Nanobody substitutions against a Bosea DUF4326 domain-containing protein

Target, the DUF4326 domain-containing protein from Bosea: MSAPIRLQLSRRKGFDLQAVSQATNGLDAINVARPSILGNPFIVGTHGTRAECVRLFLAICDGLVPLTLGDGVFEAARAYPYVVEAQTRRLKGKNLACWCTRPKPGEADLCHAAVLLGWVNNDDVETRRAALLPICEAVR

Starting nanobody and first reference, numbered sequentially like the target: EVQLVESGGGLVQAGESLRLSCAASGSSVRSLTVGWYRQPPGKQREGVAAIGSYDIELYAESVKGRFAISKANAKNTVYLQMNSLRPEDTAVYYCKVTDGKREYWGQGTQVTVSS

Co-folded model of the target and the binder:
């Protein structure tokens, strides 16, 4: 049984996410990039660097919202813990795909899809913390 | 059930520092999301700083660079270090924790900053 991984979407002609996912590790995939409801509401350039946007995404999954955000982004961010909770069973055990480039070996995957992988595949805080540690350290 | 005791408030002069403490019992602060909120005289309660279960820190823009939130897991206590205090920081400061289901609030501690 292979562990779920983060996949990169492609605009190349003939790209088939499910086919790539199955060929990689035999798991089904879910696209979590915007405009999906699971997309990162924090936009690189608008709300910060990639690391800052992932940091904010991790914070909203953890329920750390409204201290720093404007009204519109605030309302979307406030809803994310409930959205993630409602989607957990659907996402668990699946590869998750986004447009972000895959990280180099040894580098943290600064992508909200990588945060979601660690979140939905680990039910308790301590195992989840261990799974998310590389991202947490990189965005600190 | 989580119980919270705030301490460390007081009267200080502008430019001085205070450290607020929020001692928790009934659950580990390591696994909780903890926030500091304040209610200035005649105003609504507002968020000041928060630290999550993955140690990501958030700050209100008005306190960035002056306040620092931290956890001391061995003491099951969360701190708010408040530096370069200003009269507009005068408020009752509240500690709040959540385990994702329930919120628990402390009784509040008064901070008064005189010019």
């Amino acid at each position: 049984m292979s562990a779920p991984i983060r996949l990169q979407l492609s605009r190349r002609k003939g790209f088939d996410l499910q086919a790539v996912s199955q060929a990689t590790n035999g798991l089904d995939a879910i696209n979590v990039a915007r405009p999906s409801i699971l997309g990162n509401p924090f936009i690189v350039g608008t709300h910060g660097t990639r690391a800052e946007c992932v940091r904010l995404f991790l914070a909203i999954c953890d329920g750390l919202v409204p201290l720093t955000l404007g009204d519109g982004v605030f309302e979307a961010a406030r809803a994310y813990p409930y959205v993630v909770e409602a989607q957990t069973r659907r996402l668990k055990g699946k590869n998750l795909a986004c447009w972000c480039t895959r990280p180099k070996p040894g580098e943290a995957d600064l992508c909200h899809a990588a945060v979601l992988l660690g979140w939905v595949n680990n039910d308790d805080v301590e195992t989840r913390r261990a799974a998310l540690l590389p991202i947490c350290e990189a965005v600190r | 059930e989580v119980q919270l005791v705030e301490s460390g408030g007081g009267l200080v002069q502008a430019g001085e520092s205070l450290r607020l403490s929020c001692a928790a019992s009934g659950s580990s602060v390591r696994s909780l999301t903890v926030g500091w909120y304040r209610q200035p005289p005649g105003k609504q309660r507002e968020g000041v700083a928060a630290i999550g279960s993955y140690d990501i820190e958030l700050y209100a823009e008005s306190v960035k660079g002056r306040f620092a939130i931290s956890k001391a897991n061995a003491k099951n206590t969360v701190y708010l270090q408040m530096n370069s205090l200003r009269p507009e920081d005068t408020a009752v400061y509240y500690c709040k924790v959540t385990d994702g289901k329930r919120e628990y609030w402390g009784q509040g501690t008064q901070v008064t900053v005189s010019s």

All structures and binding outcomes here are computed predictions rather than measurements.

1. Problem: S31Y: keep or toss, for predicted binding? Solution: Either; it is about unchanged, so the reference stays. In CDR1, serine only grazes target V125, E126 and R129. Tyrosine rests against V125 and hydrogen-bonds to E126, but binder R30 stops packing against R129, which may offset the gain.

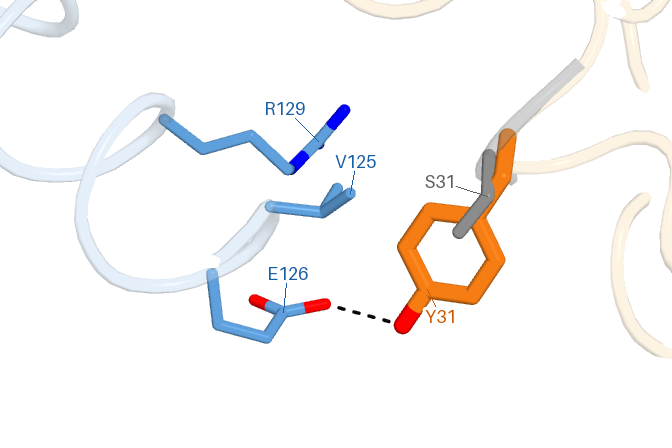
S31Y beside target V125, E126 and R129, with the old side chain gray, the new one orange and target residues blue. Dashes in these pictures mark polar contacts in a single prediction; the discussion ignores those that don't recur across predictions.

2. Problem: Is R30Y/E57D/Y59N likely to make the binder stickier? Solution: No, likely unchanged, and the reference stays. Position 30 in CDR1 loses its salt bridge to target E126, but also escapes a like-charge encounter with R129. In CDR2, D57 adds a salt bridge to target R55, while position 59 remains peripheral. These effects may cancel.

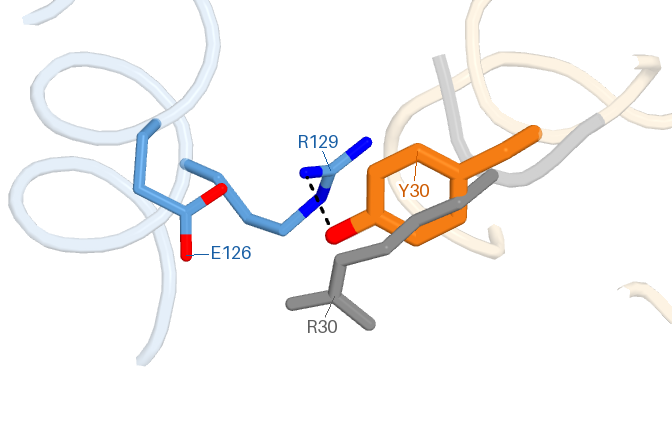
R30Y with target E126 and R129.

3. Problem: Before I order I56P, does it hurt predicted binding? Solution: Yes, severely. This CDR2 isoleucine lies against helical target residues R55 and L58; with proline, no reliable binding arrangement emerges. Proline restricts the backbone and lacks an amide hydrogen, so it may distort the loop as well as remove packing.

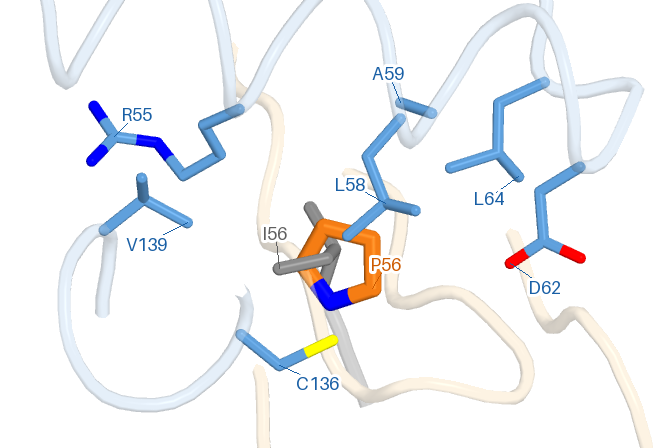
I56P amid target R55, L58, A59 and D62.

4. Problem: Keep or toss Y54F, going by predicted binding? Solution: Either; little changes, and the reference keeps tyrosine. Phenylalanine preserves this CDR2 ring's contacts with target D62, W119, R128, R129 and L132, adding target L58 and C136. The hydroxyl appears dispensable here.

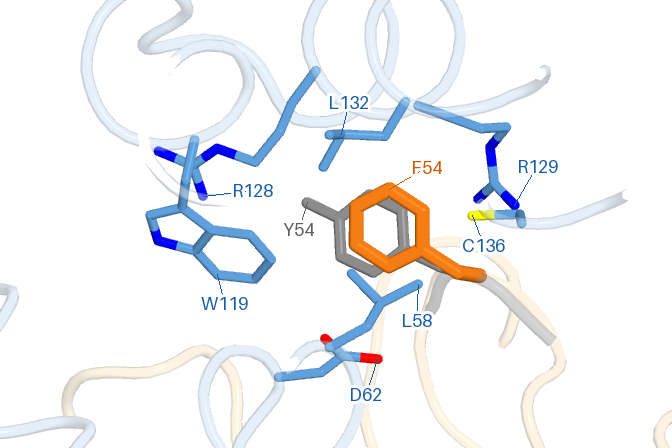
Y54F among target D62, W119, R128, R129 and L132.

5. Problem: Is G52V/S53R/I56Y likely to tighten binding? Solution: No, likely far weaker. In the reference CDR2, G52 skims target D62 and L64, S53 hydrogen-bonds to D62 and R129, and I56 meets target R55 and L58. With all three enlarged, the model cannot place the binder reliably. Crowding is plausible, but no single substitution can be blamed.

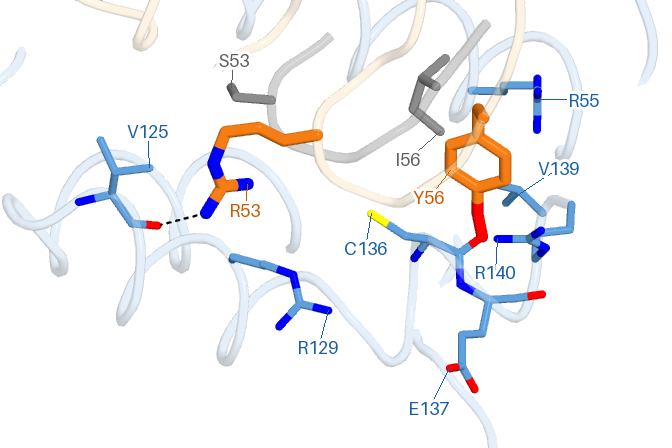
I56Y and S53R with target R55, V125, R129 and C136.

6. Problem: Before I order R30V/L58I/Y59F, is it expected to hurt binding? Solution: Yes, predicted binding suffers. V30 retains a backbone hydrogen bond to target R129 but loses packing there and the E126 salt bridge. In CDR2, I58 keeps target A59 and L64 and adds P66 and L67; position 59 stays marginal. The cause is unclear, since candidate 2 loses that salt bridge without an overall penalty.

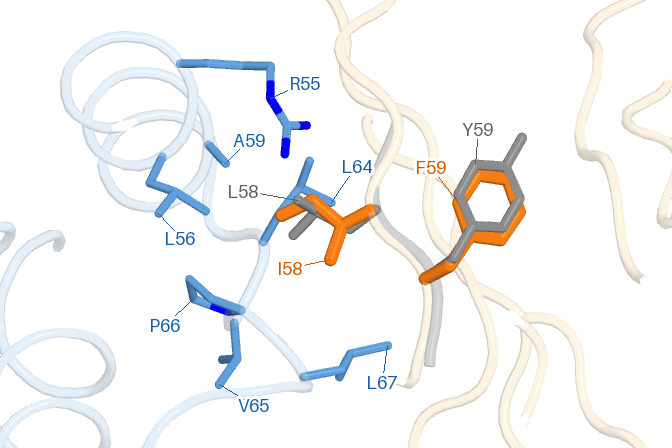
L58I and Y59F near target A59, L64, P66 and L67.

7. Problem: S53R: keep or toss, for modelled binding? Solution: Keep; predicted binding improves, making this the new reference. Arginine preserves the backbone hydrogen bonds to target D62 and R129 and replaces serine's side-chain hydrogen bond to D62 with a salt bridge. That pairing apparently outweighs the nearby positive charge of target R128. Binder Y54 also trades target L132 for V125.

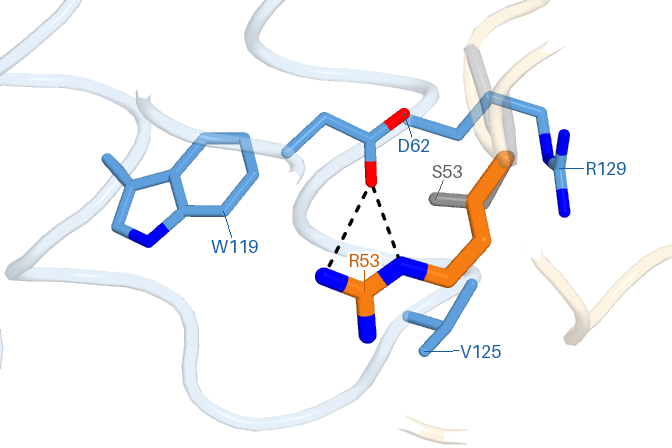
S53R with target D62, W119, V125 and R129.

8. Problem: Is G52K/Y54F/L58F likely to make the binder stickier? Solution: No, likely much less sticky, with no dependable model of the complex. Y54F alone is tolerated in candidate 4. Suspicion therefore falls on the long lysine replacing glycine beside target D62 and L64, or the ring replacing leucine against A59 and L64.

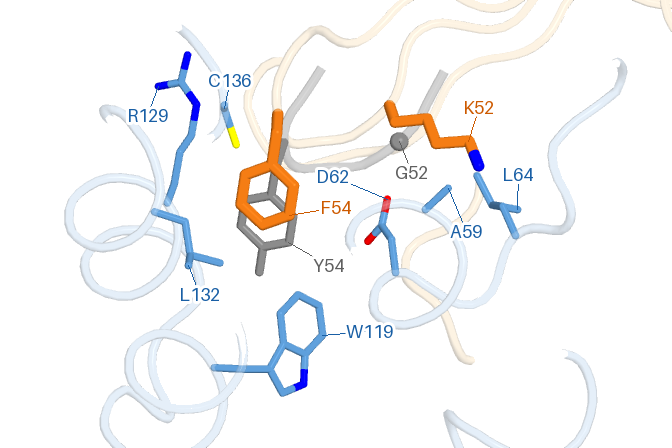
Y54F and G52K near target D62, L64, W119 and R129.

9. Problem: Before T98L goes on the order sheet, does it hurt predicted binding? Solution: No, it is essentially neutral and is not carried forward. This CDR3 threonine has no persistent target contact, and leucine only brushes target G63, probably too lightly to matter.

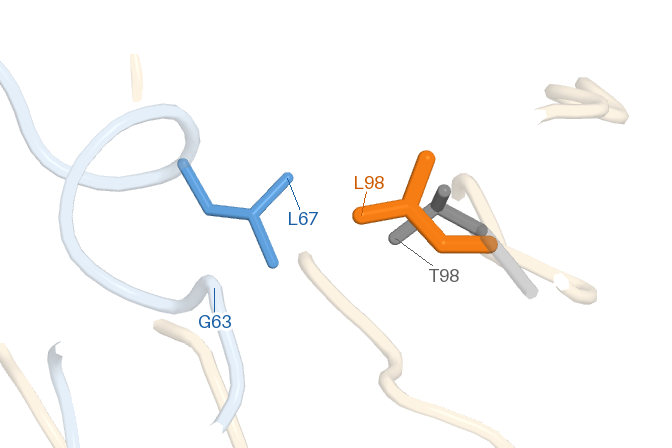
T98L near target G63 and L67.

10. Problem: Keep or toss R53M, judging by computed binding? Solution: Toss; it worsens. Methionine retains the backbone hydrogen bonds but, being uncharged, cannot form the salt bridge to target D62. Binder D55 gains a bridge to target R129, and binder I56 exchanges target R55 for A59 and C136, apparently without compensating. This suggests charge matters more than length at 53.

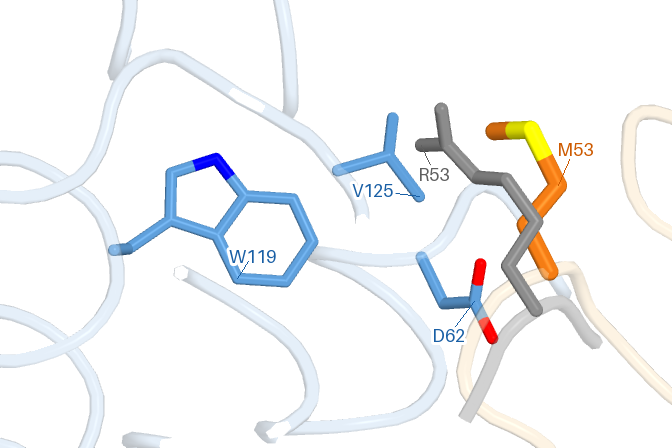
R53M with target D62, W119 and V125.

11. Problem: Is R30A/R53V/L58V likely to strengthen binding? Solution: No, likely far weaker. Positions 30 and 53 keep their backbone hydrogen bonds but lose their salt bridges to target E126 and D62. The shorter V58 still reaches target L64 but no longer A59. Losing R53 probably contributes, given candidate 10, though the shares cannot be separated.

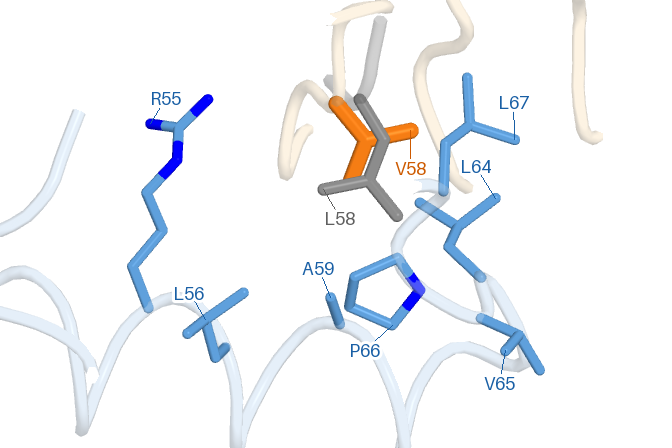
L58V near target A59, L64 and P66.

12. Problem: Before I order I56Y, does the model say it hurts binding? Solution: Yes, greatly. Tyrosine keeps target L58, adds A59, D62 and L64, and hydrogen-bonds to D62, while packing against target R55 passes to binder L58. These richer contacts do not explain the decline; the site may simply suit a compact aliphatic group better than a ring.

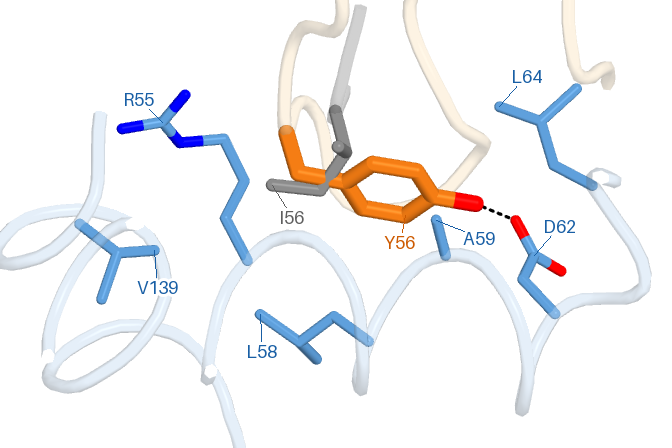
I56Y among target R55, L58, A59, D62 and L64.

13. Problem: G52F: keep or toss, for predicted binding? Solution: Toss; it worsens sharply. Where glycine scarcely meets target D62 and L64, phenylalanine presses against A59 and D62. The binder shifts, and its L58 loses target L64. Glycine probably permits a close approach that side chains obstruct, which also fits candidates 5 and 8.

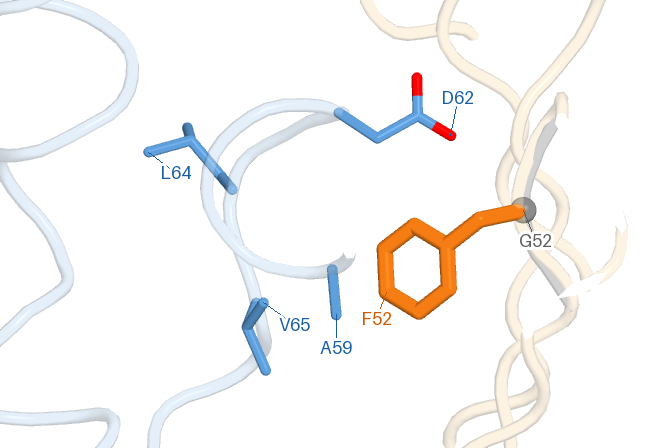
G52F beside target A59, D62, L64 and V65.

14. Problem: Is S31Y/T33L/K101R likely to make the binder stickier? Solution: Yes, likely stickier, and it becomes the reference. Y31 adds packing with target V125 and a hydrogen bond to E126. In CDR1, L33 gives up threonine's hydrogen bond to the target D62 backbone but extends its packing from L64 to D62 and G63. Position 101 in CDR3 makes no lasting contact either way. Elsewhere, binder R53 hydrogen-bonds to the D62 backbone, binder D55 pairs with target R129, framework E61 meets target T68, and binder R30 loses its backbone bond to R129. S31Y alone is neutral in candidate 1, so better hydrophobic coverage by L33 is a plausible contributor, though it is never tested alone.

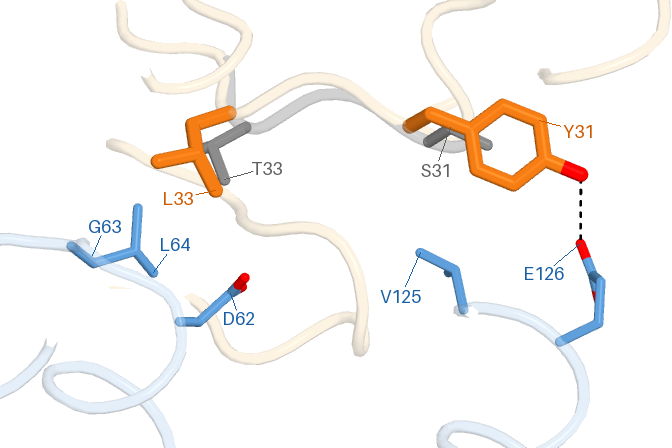
T33L and S31Y with target D62, G63, L64, V125 and E126.

15. Problem: Before I order Y54N, is it predicted to hurt binding? Solution: Yes, badly. Tyrosine nestles among target D62, W119, V125, R128 and R129 and hydrogen-bonds to R128. Small, polar asparagine reaches only C136. Since phenylalanine is tolerated, the broad ring surface is probably what this site needs.

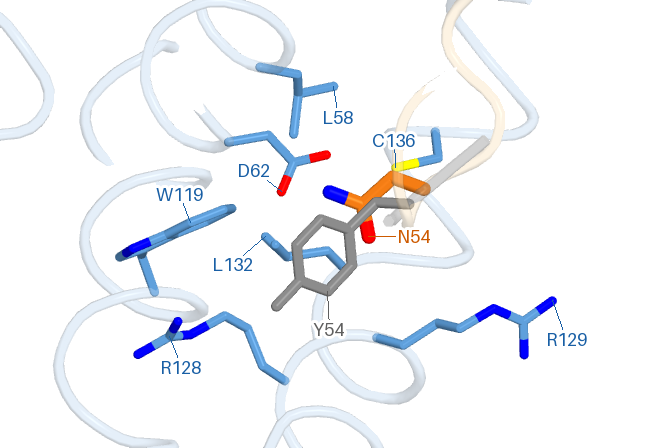
Y54N among target D62, W119, R128, R129 and C136.

16. Problem: Keep or toss R30S, going by modelled binding? Solution: Either; it is about level, so R30 stays. Serine exchanges the target E126 salt bridge for hydrogen bonds to R129 and removes the like-charge clash. Binder D55 and E61 also lose their target contacts. Arginine's attraction and repulsion may roughly balance here.

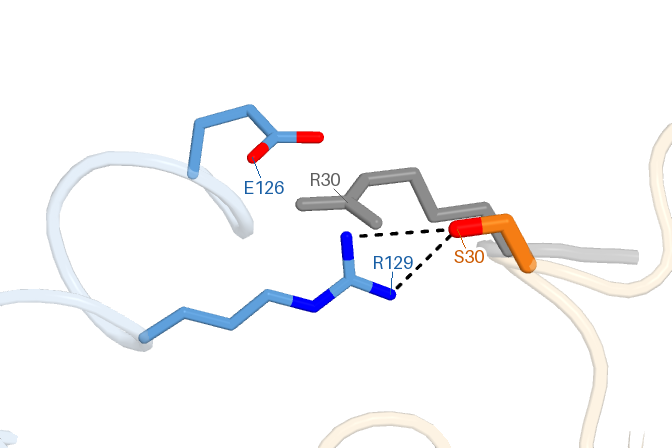
R30S with target E126 and R129.

17. Problem: Is L33F/Y54H/D55G likely to tighten binding? Solution: No, likely much weaker. F33 keeps target G63 and L64 but loses D62. The smaller, more polar H54 loses V125 and the R128 hydrogen bond, while G55 forfeits the R129 salt bridge. Binder Y31 and R53 each lose a hydrogen bond too. The damage is spread out and cannot be assigned to one substitution.

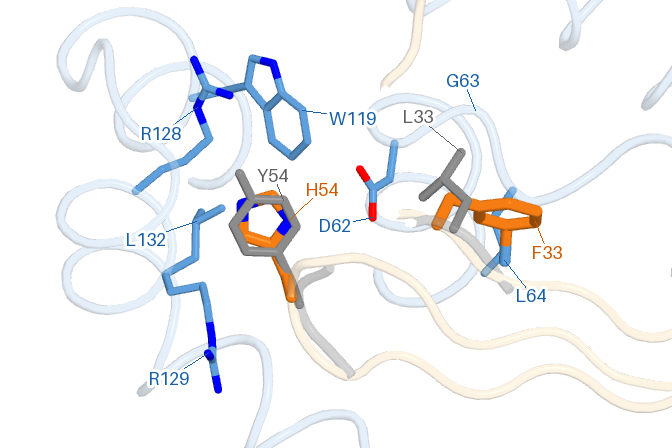
Y54H and L33F near target D62, G63, L64, W119, R128 and R129.

The best design is candidate 14, carrying S31Y/T33L/S53R/K101R. It is predicted to bind far better than the starting nanobody, with a confidently modelled interface.

Final sequence: EVQLVESGGGLVQAGESLRLSCAASGSSVRYLLVGWYRQPPGKQREGVAAIGRYDIELYAESVKGRFAISKANAKNTVYLQMNSLRPEDTAVYYCKVTDGRREYWGQGTQVTVSS

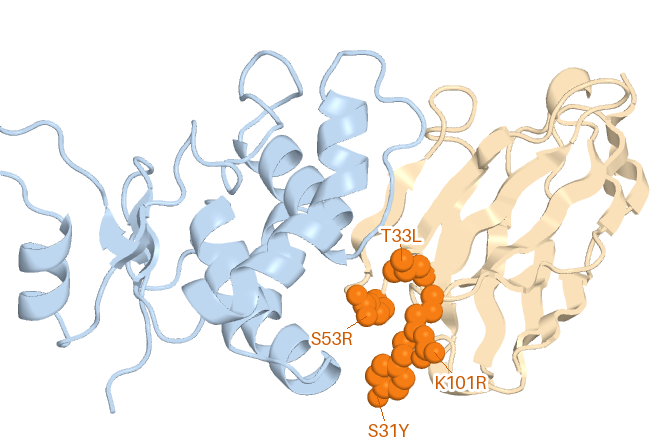
The final complex, with the target pale blue, the binder pale orange and side chains that differ from the start as orange spheres.

The predictions favor an interface carried by CDR2 and supported by CDR1. At binder position 53, they favor arginine pairing with target D62. Position 54 wants a large aromatic ring, tyrosine or phenylalanine, against target W119, R128 and R129. Glycine at 52 and isoleucine at 56 appear to let the loop sit snugly against the target helix. Leucine at 58 covers target A59 and L64, though its replacements are tested only in combinations.

In CDR1, the favored design puts leucine at 33 over target D62 to L64 and tyrosine at 31 beside V125 and E126, with their benefit seen only together and alongside K101R. Position 30 tolerates serine, and CDR3 contributes little direct contact. The predictions argue against bulk at 52, an uncharged residue at 53, a small polar residue at 54, and proline or tyrosine at 56, even when a substitution adds contacts.